# Side-chain substitutions in a minibinder against a MarR-family regulator

A protein surface that mixes charged groups with small, partly nonpolar side chains poses a difficult problem: a binder must displace water while leaving the polar groups with suitable partners. The target here, a MarR-family DNA-binding transcriptional regulator from Saccharopolyspora, presented such a surface, with arginines, carboxylates and threonines spread over helices, loops and a strand. All structures and binding effects described here were inferred by computation, not observed experimentally.

Target sequence: MAAGDVAASPPLTRTLARAARAVTASVEQVVRPEGLTFDQWLVVETLAAEGSLAMAELGERTMITGPTLTRLVDRLVTTALVYREVDPADRRKVMVHLSRRGEALHRAVAPKVAEVEQHLLGGLKRAGAVLEALEGMAER

Starting sequence of the 94-residue minibinder: SLEERARAALQRFKTLQAQAKTPEEYAEANAAFDEYIALEGRMLAYLEVTEADYAKLEKLLLEFLKYREARKPVPESLVEAIMQLFASIVKANQ

Backbone model:
Amino acid sequence: MAAGDVAASPPLTRTLARAARAVTASVEQVVRPEGLTFDQWLVVETLAAEGSLAMAELGERTMITGPTLTRLVDRLVTTALVYREVDPADRRKVMVHLSRRGEALHRAVAPKVAEVEQHLLGGLKRAGAVLEALEGMAER
Amino acid sequence: SLEERARAALQRFKTLQAQAKTPEEYAEANAAFDEYIALEGRMLAYLEVTEADYAKLEKLLLEFLKYREARKPVPESLVEAIMQLFASIVKANQ
Repeated sequence: MAAGDVAASPPLTRTLARAARAVTASVEQVVRPEGLTFDQWLVVETLAAEGSLAMAELGERTMITGPTLTRLVDRLVTTALVYREVDPADRRKVMVHLSRRGEALHRAVAPKVAEVEQHLLGGLKRAGAVLEALEGMAER
Repeated sequence: SLEERARAALQRFKTLQAQAKTPEEYAEANAAFDEYIALEGRMLAYLEVTEADYAKLEKLLLEFLKYREARKPVPESLVEAIMQLFASIVKANQ
């Protein structure tokens, strides 16, 4: 049976990279009119889902590294979607908060992103199991 | 209070920048101005801010980021424009 054409059995890495780019492109079509890149949306979504986070935690959750994350947060600050809070007791600890404007943006955009994601998931058998497996892989 | 902390951060920025001569010293001054912006931004969470004011703020903050990235002194006119915009937003909400 040539279904799936697994003769090339594409390596895990290439398969995931291509899927991630396709999903990212689909989500970007929704968030770009709102003035966001995918990574900026990922930061906003993470803060909305998990609450305020220290920069280190935000980097861990988004998988975006130090200087890149700093630039993304700077841009979100310039649009007043997030704000920083420097810990008075430890100025090296910087919390990032979703602003009221950021919360409103998330509320407006999240359903549109969810719709795109549901469309993409609707093409998958066992979408729930796939998502659990991917989450388990990311937790390693 | 947030107002007192923002005022202190701004004063620290002005002191540090007036004394600064090296990129590292300008970076320290610029970090104090970042703290001022962060505290003022936190106060905006409790205010009604127009889209026009958000657009003005964005332009000014993008300009500041150029100086911060370059580790250069922030022009006094830019500092004043940012201060005046925050103050006008607060005043509009009283």

Each design carried one substitution and was compared with its parent, the best design up to that point.

## 1. Arg12 to Lys

The Arg12 to Lys variant was predicted to bind about as tightly as the parent, which was kept. Arg12, in the binder's first helix, lay near the like charge of target Arg91. Lysine kept a positive charge beside the same residue, so any repulsion presumably persisted.

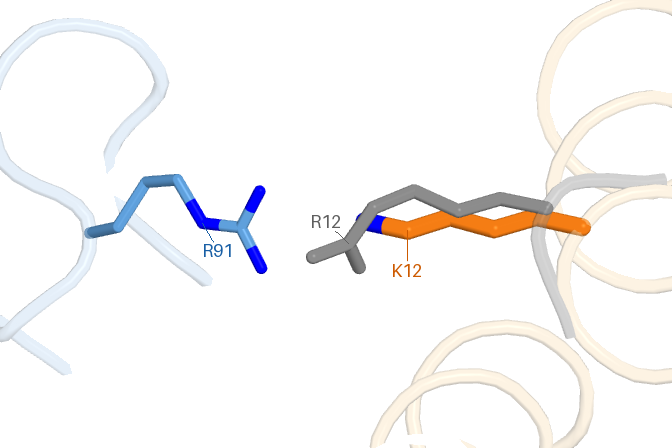
Binder Arg12 to Lys beside target Arg91, with the old side chain in gray, the new one in orange and the target residue in blue. In every panel, a dashed line is a polar contact in that particular model; the text goes by what most predictions agree on, which may be fewer bonds.

## 2. Leu61 to Val

According to the model, Leu61 to Val likely diminished binding severely, and it was discarded. Leu61, in the binder's third helix, had rested against target Thr78, whereas the variant could not be placed reliably on the target. Valine is shorter and less favorable in helices, so it may have failed to reach the threonine or disturbed the local structure.

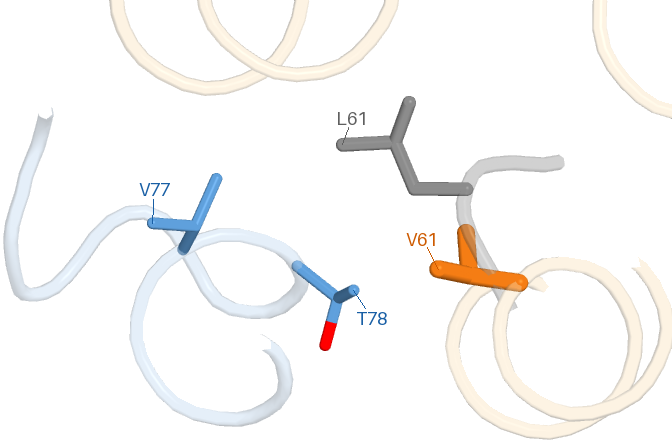
Binder Leu61 to Val, with target Val77 and Thr78.

## 3. Glu51 to Tyr

Put simply, Glu51 to Tyr made the binder hold far less tightly in the prediction, and the parent stood. Glu51, in the binder's third helix, had formed a salt bridge with target Arg101. No dependable complex emerged for the variant, possibly because a neutral aromatic ring could not replace that charge pairing.

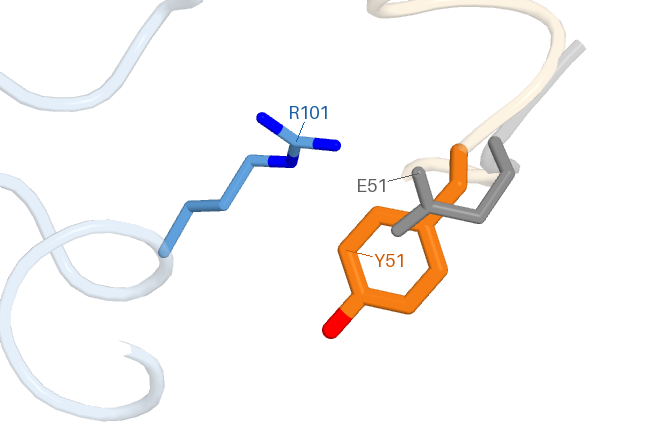
Binder Glu51 to Tyr, laid onto the parent's pose, with target Arg101.

## 4. Arg42 to Glu

Computed binding after Arg42 to Glu was far worse than that of the parent, so arginine stayed. From the binder's second helix, Arg42 had lain against target Tyr83 and Glu85, forming a salt bridge with the latter. The variant's binding geometry was uncertain, but repulsion between the new carboxylate and Glu85 was a plausible cause.

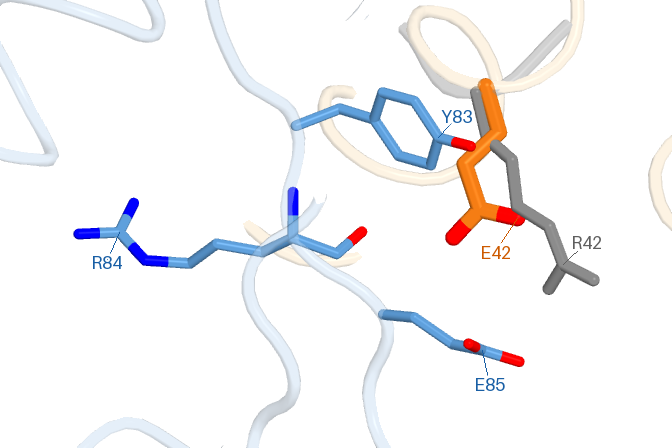
Binder Arg42 to Glu, superimposed on the parent's pose, with target Tyr83, Arg84 and Glu85.

## 5. Ala38 to Asn

With Ala38 to Asn, the binder was predicted to bind more tightly, and this design became the parent. Ala38, in the binder's second helix, had touched target Arg84. Asparagine kept that contact and added a hydrogen bond to the Arg84 backbone, suggesting that its short amide suited an available polar group on the target strand.

Elsewhere, binder Arg5 gained a salt bridge with target Glu85, and binder Tyr46 met target Arg100. Binder Glu48 lost its salt bridge with Arg100, while binder Glu58 and Leu62 lost contact with target Thr78.

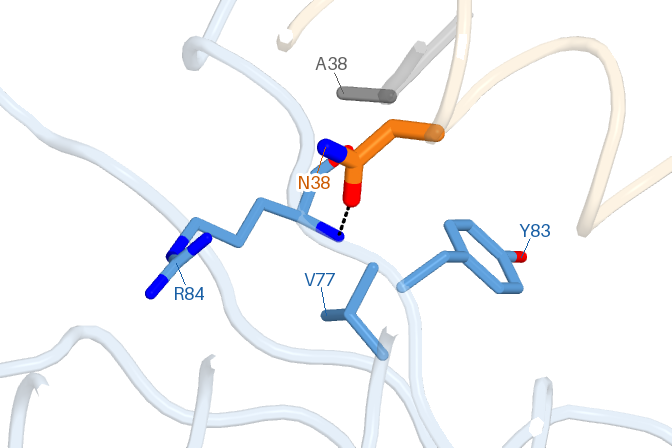
Binder Ala38 to Asn, with target Val77, Tyr83 and Arg84.

## 6. Tyr54 to Phe

The Tyr54 to Phe variant was predicted to bind far less tightly than the parent and was dropped. Tyr54, in the binder's third helix, had leaned on target Arg101. Phenylalanine touched target Thr79 and Ala80 as well, and binder Glu58 regained contact with target Thr78. The hydroxyl apparently mattered, but these contacts did not explain why.

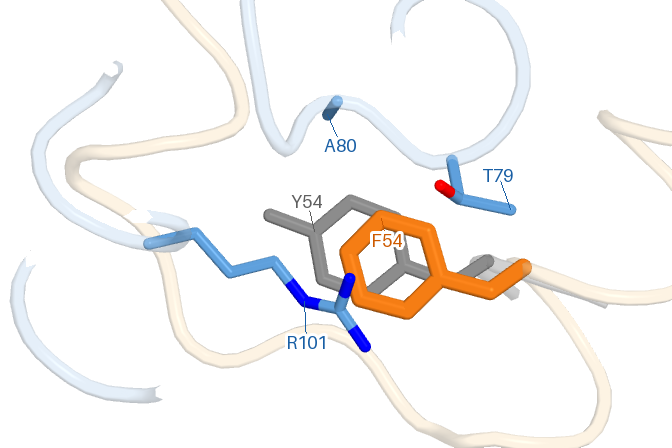
Binder Tyr54 to Phe, with target Thr79, Ala80 and Arg101.

## 7. Leu65 to Lys

The model indicated that Leu65 to Lys likely weakened binding greatly, and leucine was retained. This residue of the binder's third helix had covered target Asp74 and Thr78, whereas the variant had no well-defined placement. Although lysine could in principle pair with the aspartate, partly burying its charge and losing leucine's nonpolar fit may have cost more.

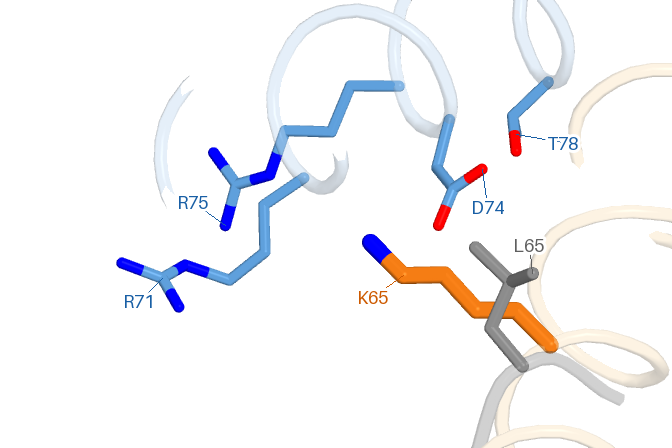
Binder Leu65 to Lys, with target Arg71, Asp74, Arg75 and Thr78.

## 8. Ala45 to Asp

In short, Ala45 to Asp made the modelled binder hold far more tightly, and it was carried forward alongside Asn38. Ala45, in the binder's second helix, had only grazed target Ser99, Arg100 and Arg101. Aspartate settled against Ser99 and Arg100, hydrogen-bonded to Arg100 through its own backbone, and used its side chain to bond to the Arg100 backbone.

The target passes from loop to helix here, and free backbone NH groups at the start of a helix generally suit a carboxylate, which may explain the gain. Binder Glu58 and Leu62 also recovered contact with target Thr78, while binder Tyr46 left target Arg100.

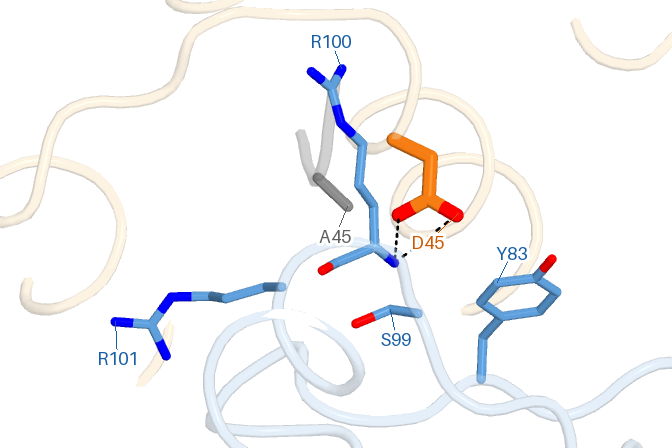
Binder Ala45 to Asp, with target Tyr83, Ser99, Arg100 and Arg101.

## 9. Glu51 to Ile

Predicted binding after Glu51 to Ile was far worse than that of the parent, which remained in place. The salt bridge to target Arg101 disappeared, and isoleucine found no lasting contact with the target. Binder Asp34 no longer lay near the like charge of target Asp74, but any relief was insufficient. Together with the tyrosine variant, this suggested a need for negative charge at binder position 51.

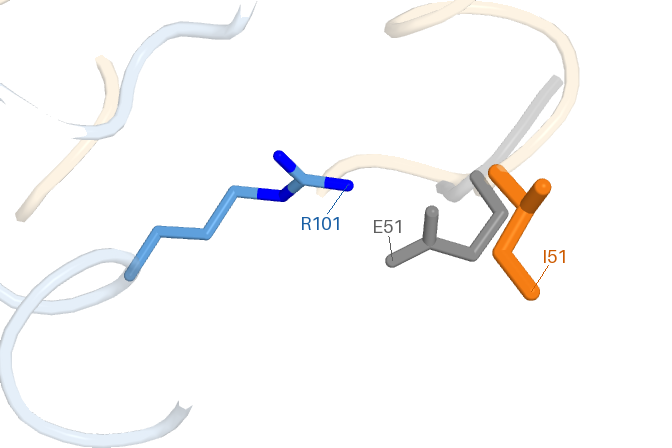
Binder Glu51 to Ile, with target Arg101.

## 10. Arg68 to Lys

As for Arg68 to Lys, expected binding was much like the parent's, and the substitution was not adopted. At this position in the binder's third helix, both side chains formed a salt bridge with target Asp74 while lying near the like charge of target Arg84, so either cation seemed adequate. Binder Glu69 approached the similarly charged Asp74, and binder Arg5 lost its pairing with target Glu85.

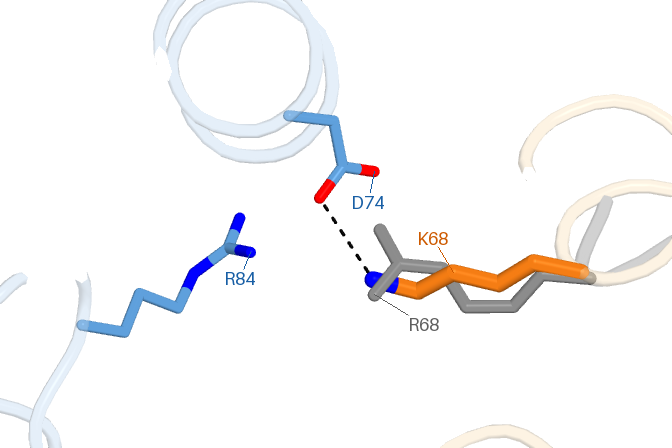
Binder Arg68 to Lys, with target Asp74 and Arg84.

## 11. Ile37 to Gln

The Ile37 to Gln variant was computed to bind far less tightly than the parent and was set aside. Ile37, in the binder's second helix, had only brushed target Val77, yet the variant yielded no reliable complex. So light a contact did not explain the loss, although isoleucine may have supported the binder's own packing.

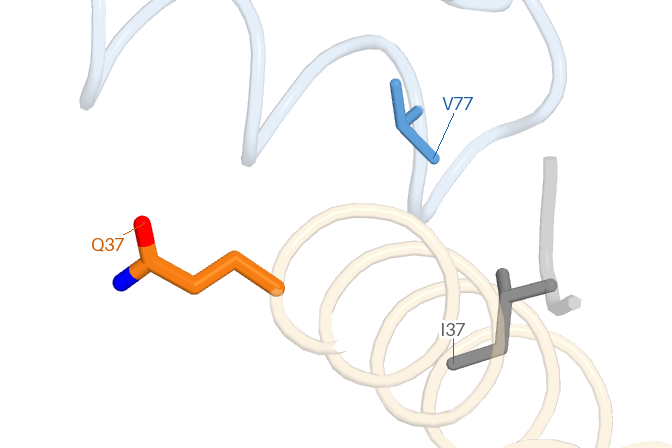
Binder Ile37 to Gln, laid onto the parent's pose, with target Val77.

## 12. Glu58 to Tyr

By the model's account, Glu58 to Tyr likely reduced binding sharply, so glutamate was kept. Glu58, in the binder's third helix, had formed a salt bridge with target Arg75 and touched target Thr78 and Thr79. Tyrosine retained only the Thr79 contact, and binder Leu62 lost both Arg75 and Thr78, suggesting that the ring disrupted neighboring packing.

Binder Arg5 also lost its salt bridge with target Glu85. New contacts did not compensate: binder Arg42 met Glu85, binder Leu65 met Arg75, and binder Glu69 formed a salt bridge with Arg75.

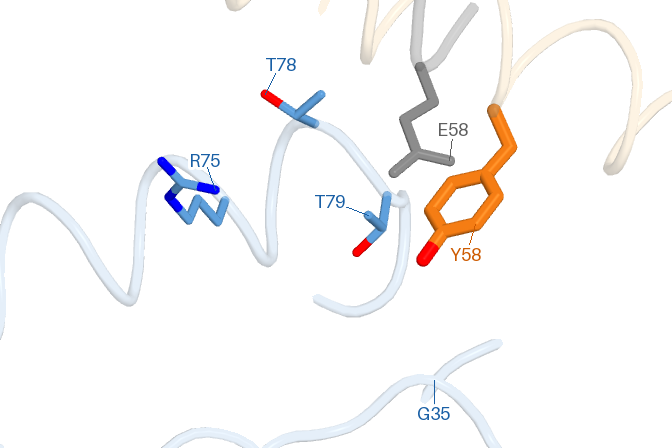
Binder Glu58 to Tyr, with target Gly35, Arg75, Thr78 and Thr79.

## 13. Asp45 to Trp

Simply stated, Asp45 to Trp greatly loosened the binder's predicted grip, and the parent was unchanged. Tryptophan still touched target Ser99 and Arg100, kept the bond from its own backbone to Arg100, and reached target Glu103. However, the side-chain hydrogen bond to the Arg100 backbone was gone, and added bulk was apparently no substitute. Binder Arg5 also parted from target Glu85, and binder Asp34 from the like charge of target Asp74.

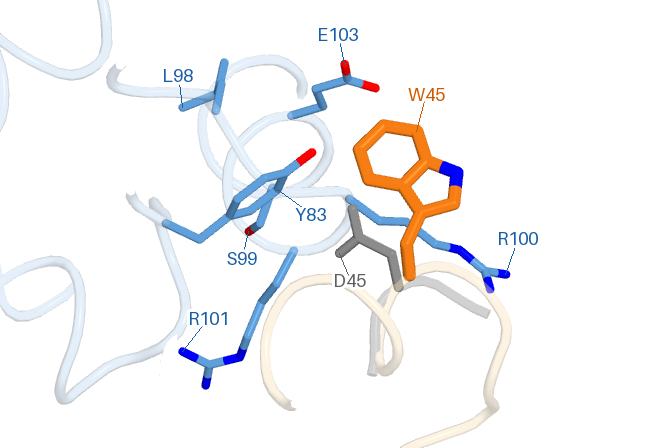
Binder Asp45 to Trp, with target Tyr83, Leu98, Ser99, Arg100, Arg101 and Glu103.

## 14. Arg42 to Ala

Modelled binding after Arg42 to Ala was on par with that of the parent, which was retained. Alanine preserved the contact with target Tyr83 but gave up the salt bridge with target Glu85. That bridge therefore seemed dispensable, and the earlier glutamate penalty more likely arose from introducing repulsion than from removing attraction.

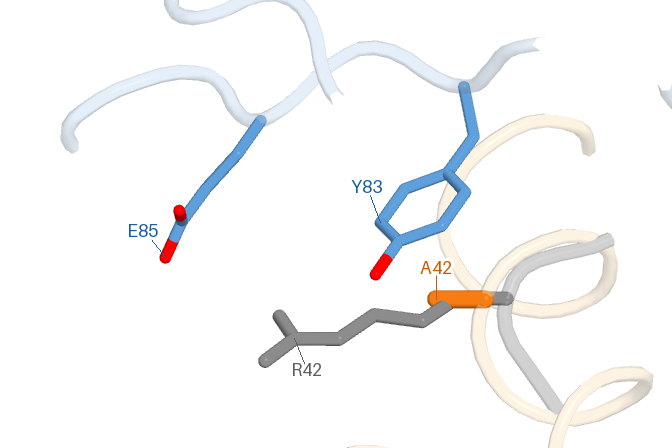
Binder Arg42 to Ala, with target Tyr83 and Glu85.

## 15. Arg42 to Trp

With Arg42 to Trp, the binder was expected to bind about as well as the parent, so arginine remained. Tryptophan lay against target Tyr83 and Glu85 and hydrogen-bonded to Tyr83, while the salt bridge was lost. The position thus appeared to accommodate both small and large neutral side chains.

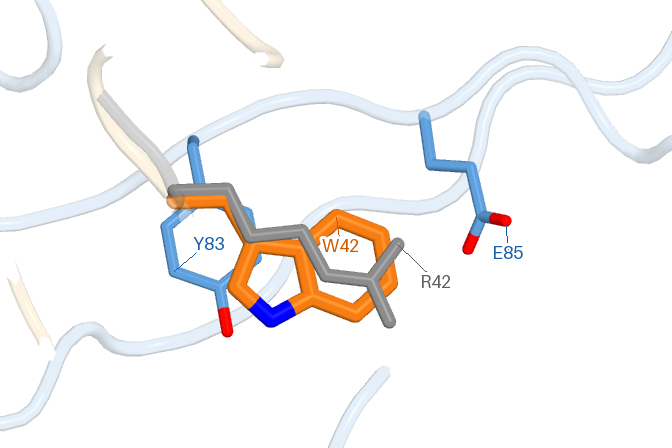
Binder Arg42 to Trp, with target Tyr83 and Glu85.

## 16. Gly41 to Ile

The Gly41 to Ile variant was predicted to bind more tightly than the parent and was carried forward. Gly41, in the binder's second helix, had made no persistent contact with the target. Isoleucine reached target Val77, Ala80 and Tyr83, probably filling a gap over this largely nonpolar patch. Replacing a flexible glycine may also have steadied the helix. Binder Glu69 meanwhile came near the like charge of target Asp74.

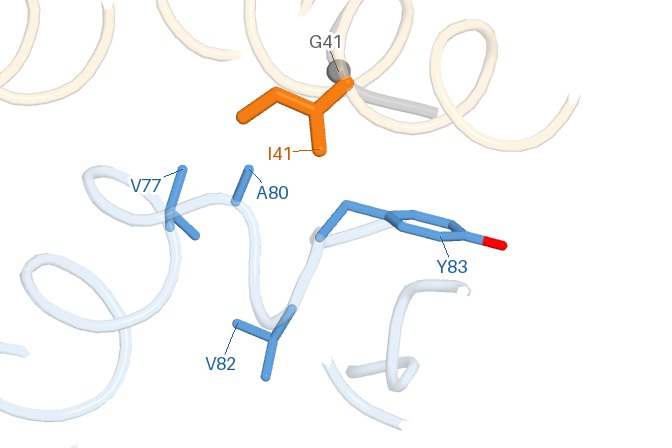
Binder Gly41 to Ile, with target Val77, Ala80, Val82 and Tyr83.

## The resulting design and the target's preferences

The best design of the series combined Ala38 to Asn, Gly41 to Ile and Ala45 to Asp. It was predicted to bind far better than the starting design, with a confidently modelled interface.

Final sequence: SLEERARAALQRFKTLQAQAKTPEEYAEANAAFDEYINLEIRMLDYLEVTEADYAKLEKLLLEFLKYREARKPVPESLVEAIMQLFASIVKANQ

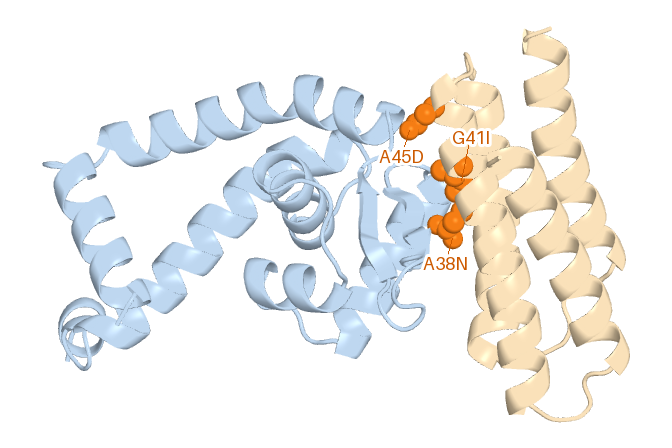
The whole final complex, with the target in pale blue, the binder in pale orange and the side chains that differ from the start as orange spheres.

The binder's second and third helices carried the interface. In the final model, binder Asp34 formed a salt bridge with target Arg84, while binder Glu58 touched target Thr78 and Thr79 without its earlier bridge to target Arg75. Binder Leu62 covered Arg75 and Thr78, although neither it nor Asp34 was varied.

On the second helix, the predictions favored short polar side chains that bonded to the target's backbone: Asn38 at target Arg84 and, above all, Asp45 at target Arg100. They also favored nonpolar isoleucine at binder positions 37 and 41, near target Val77. Binder position 42 accepted arginine, alanine or tryptophan.

On the third helix, they favored acidic Glu51 opposite target Arg101, tyrosine at position 54, glutamate at 58, leucines at 61 and 65 against target Thr78, and arginine or lysine at 68 facing target Asp74. The predictions argued against a carboxylate at binder position 42, a bulky ring at 45 or 58, loss of the charge at 51 or the hydroxyl at 54, a shorter side chain at 61, and polar or charged replacements at 37 and 65.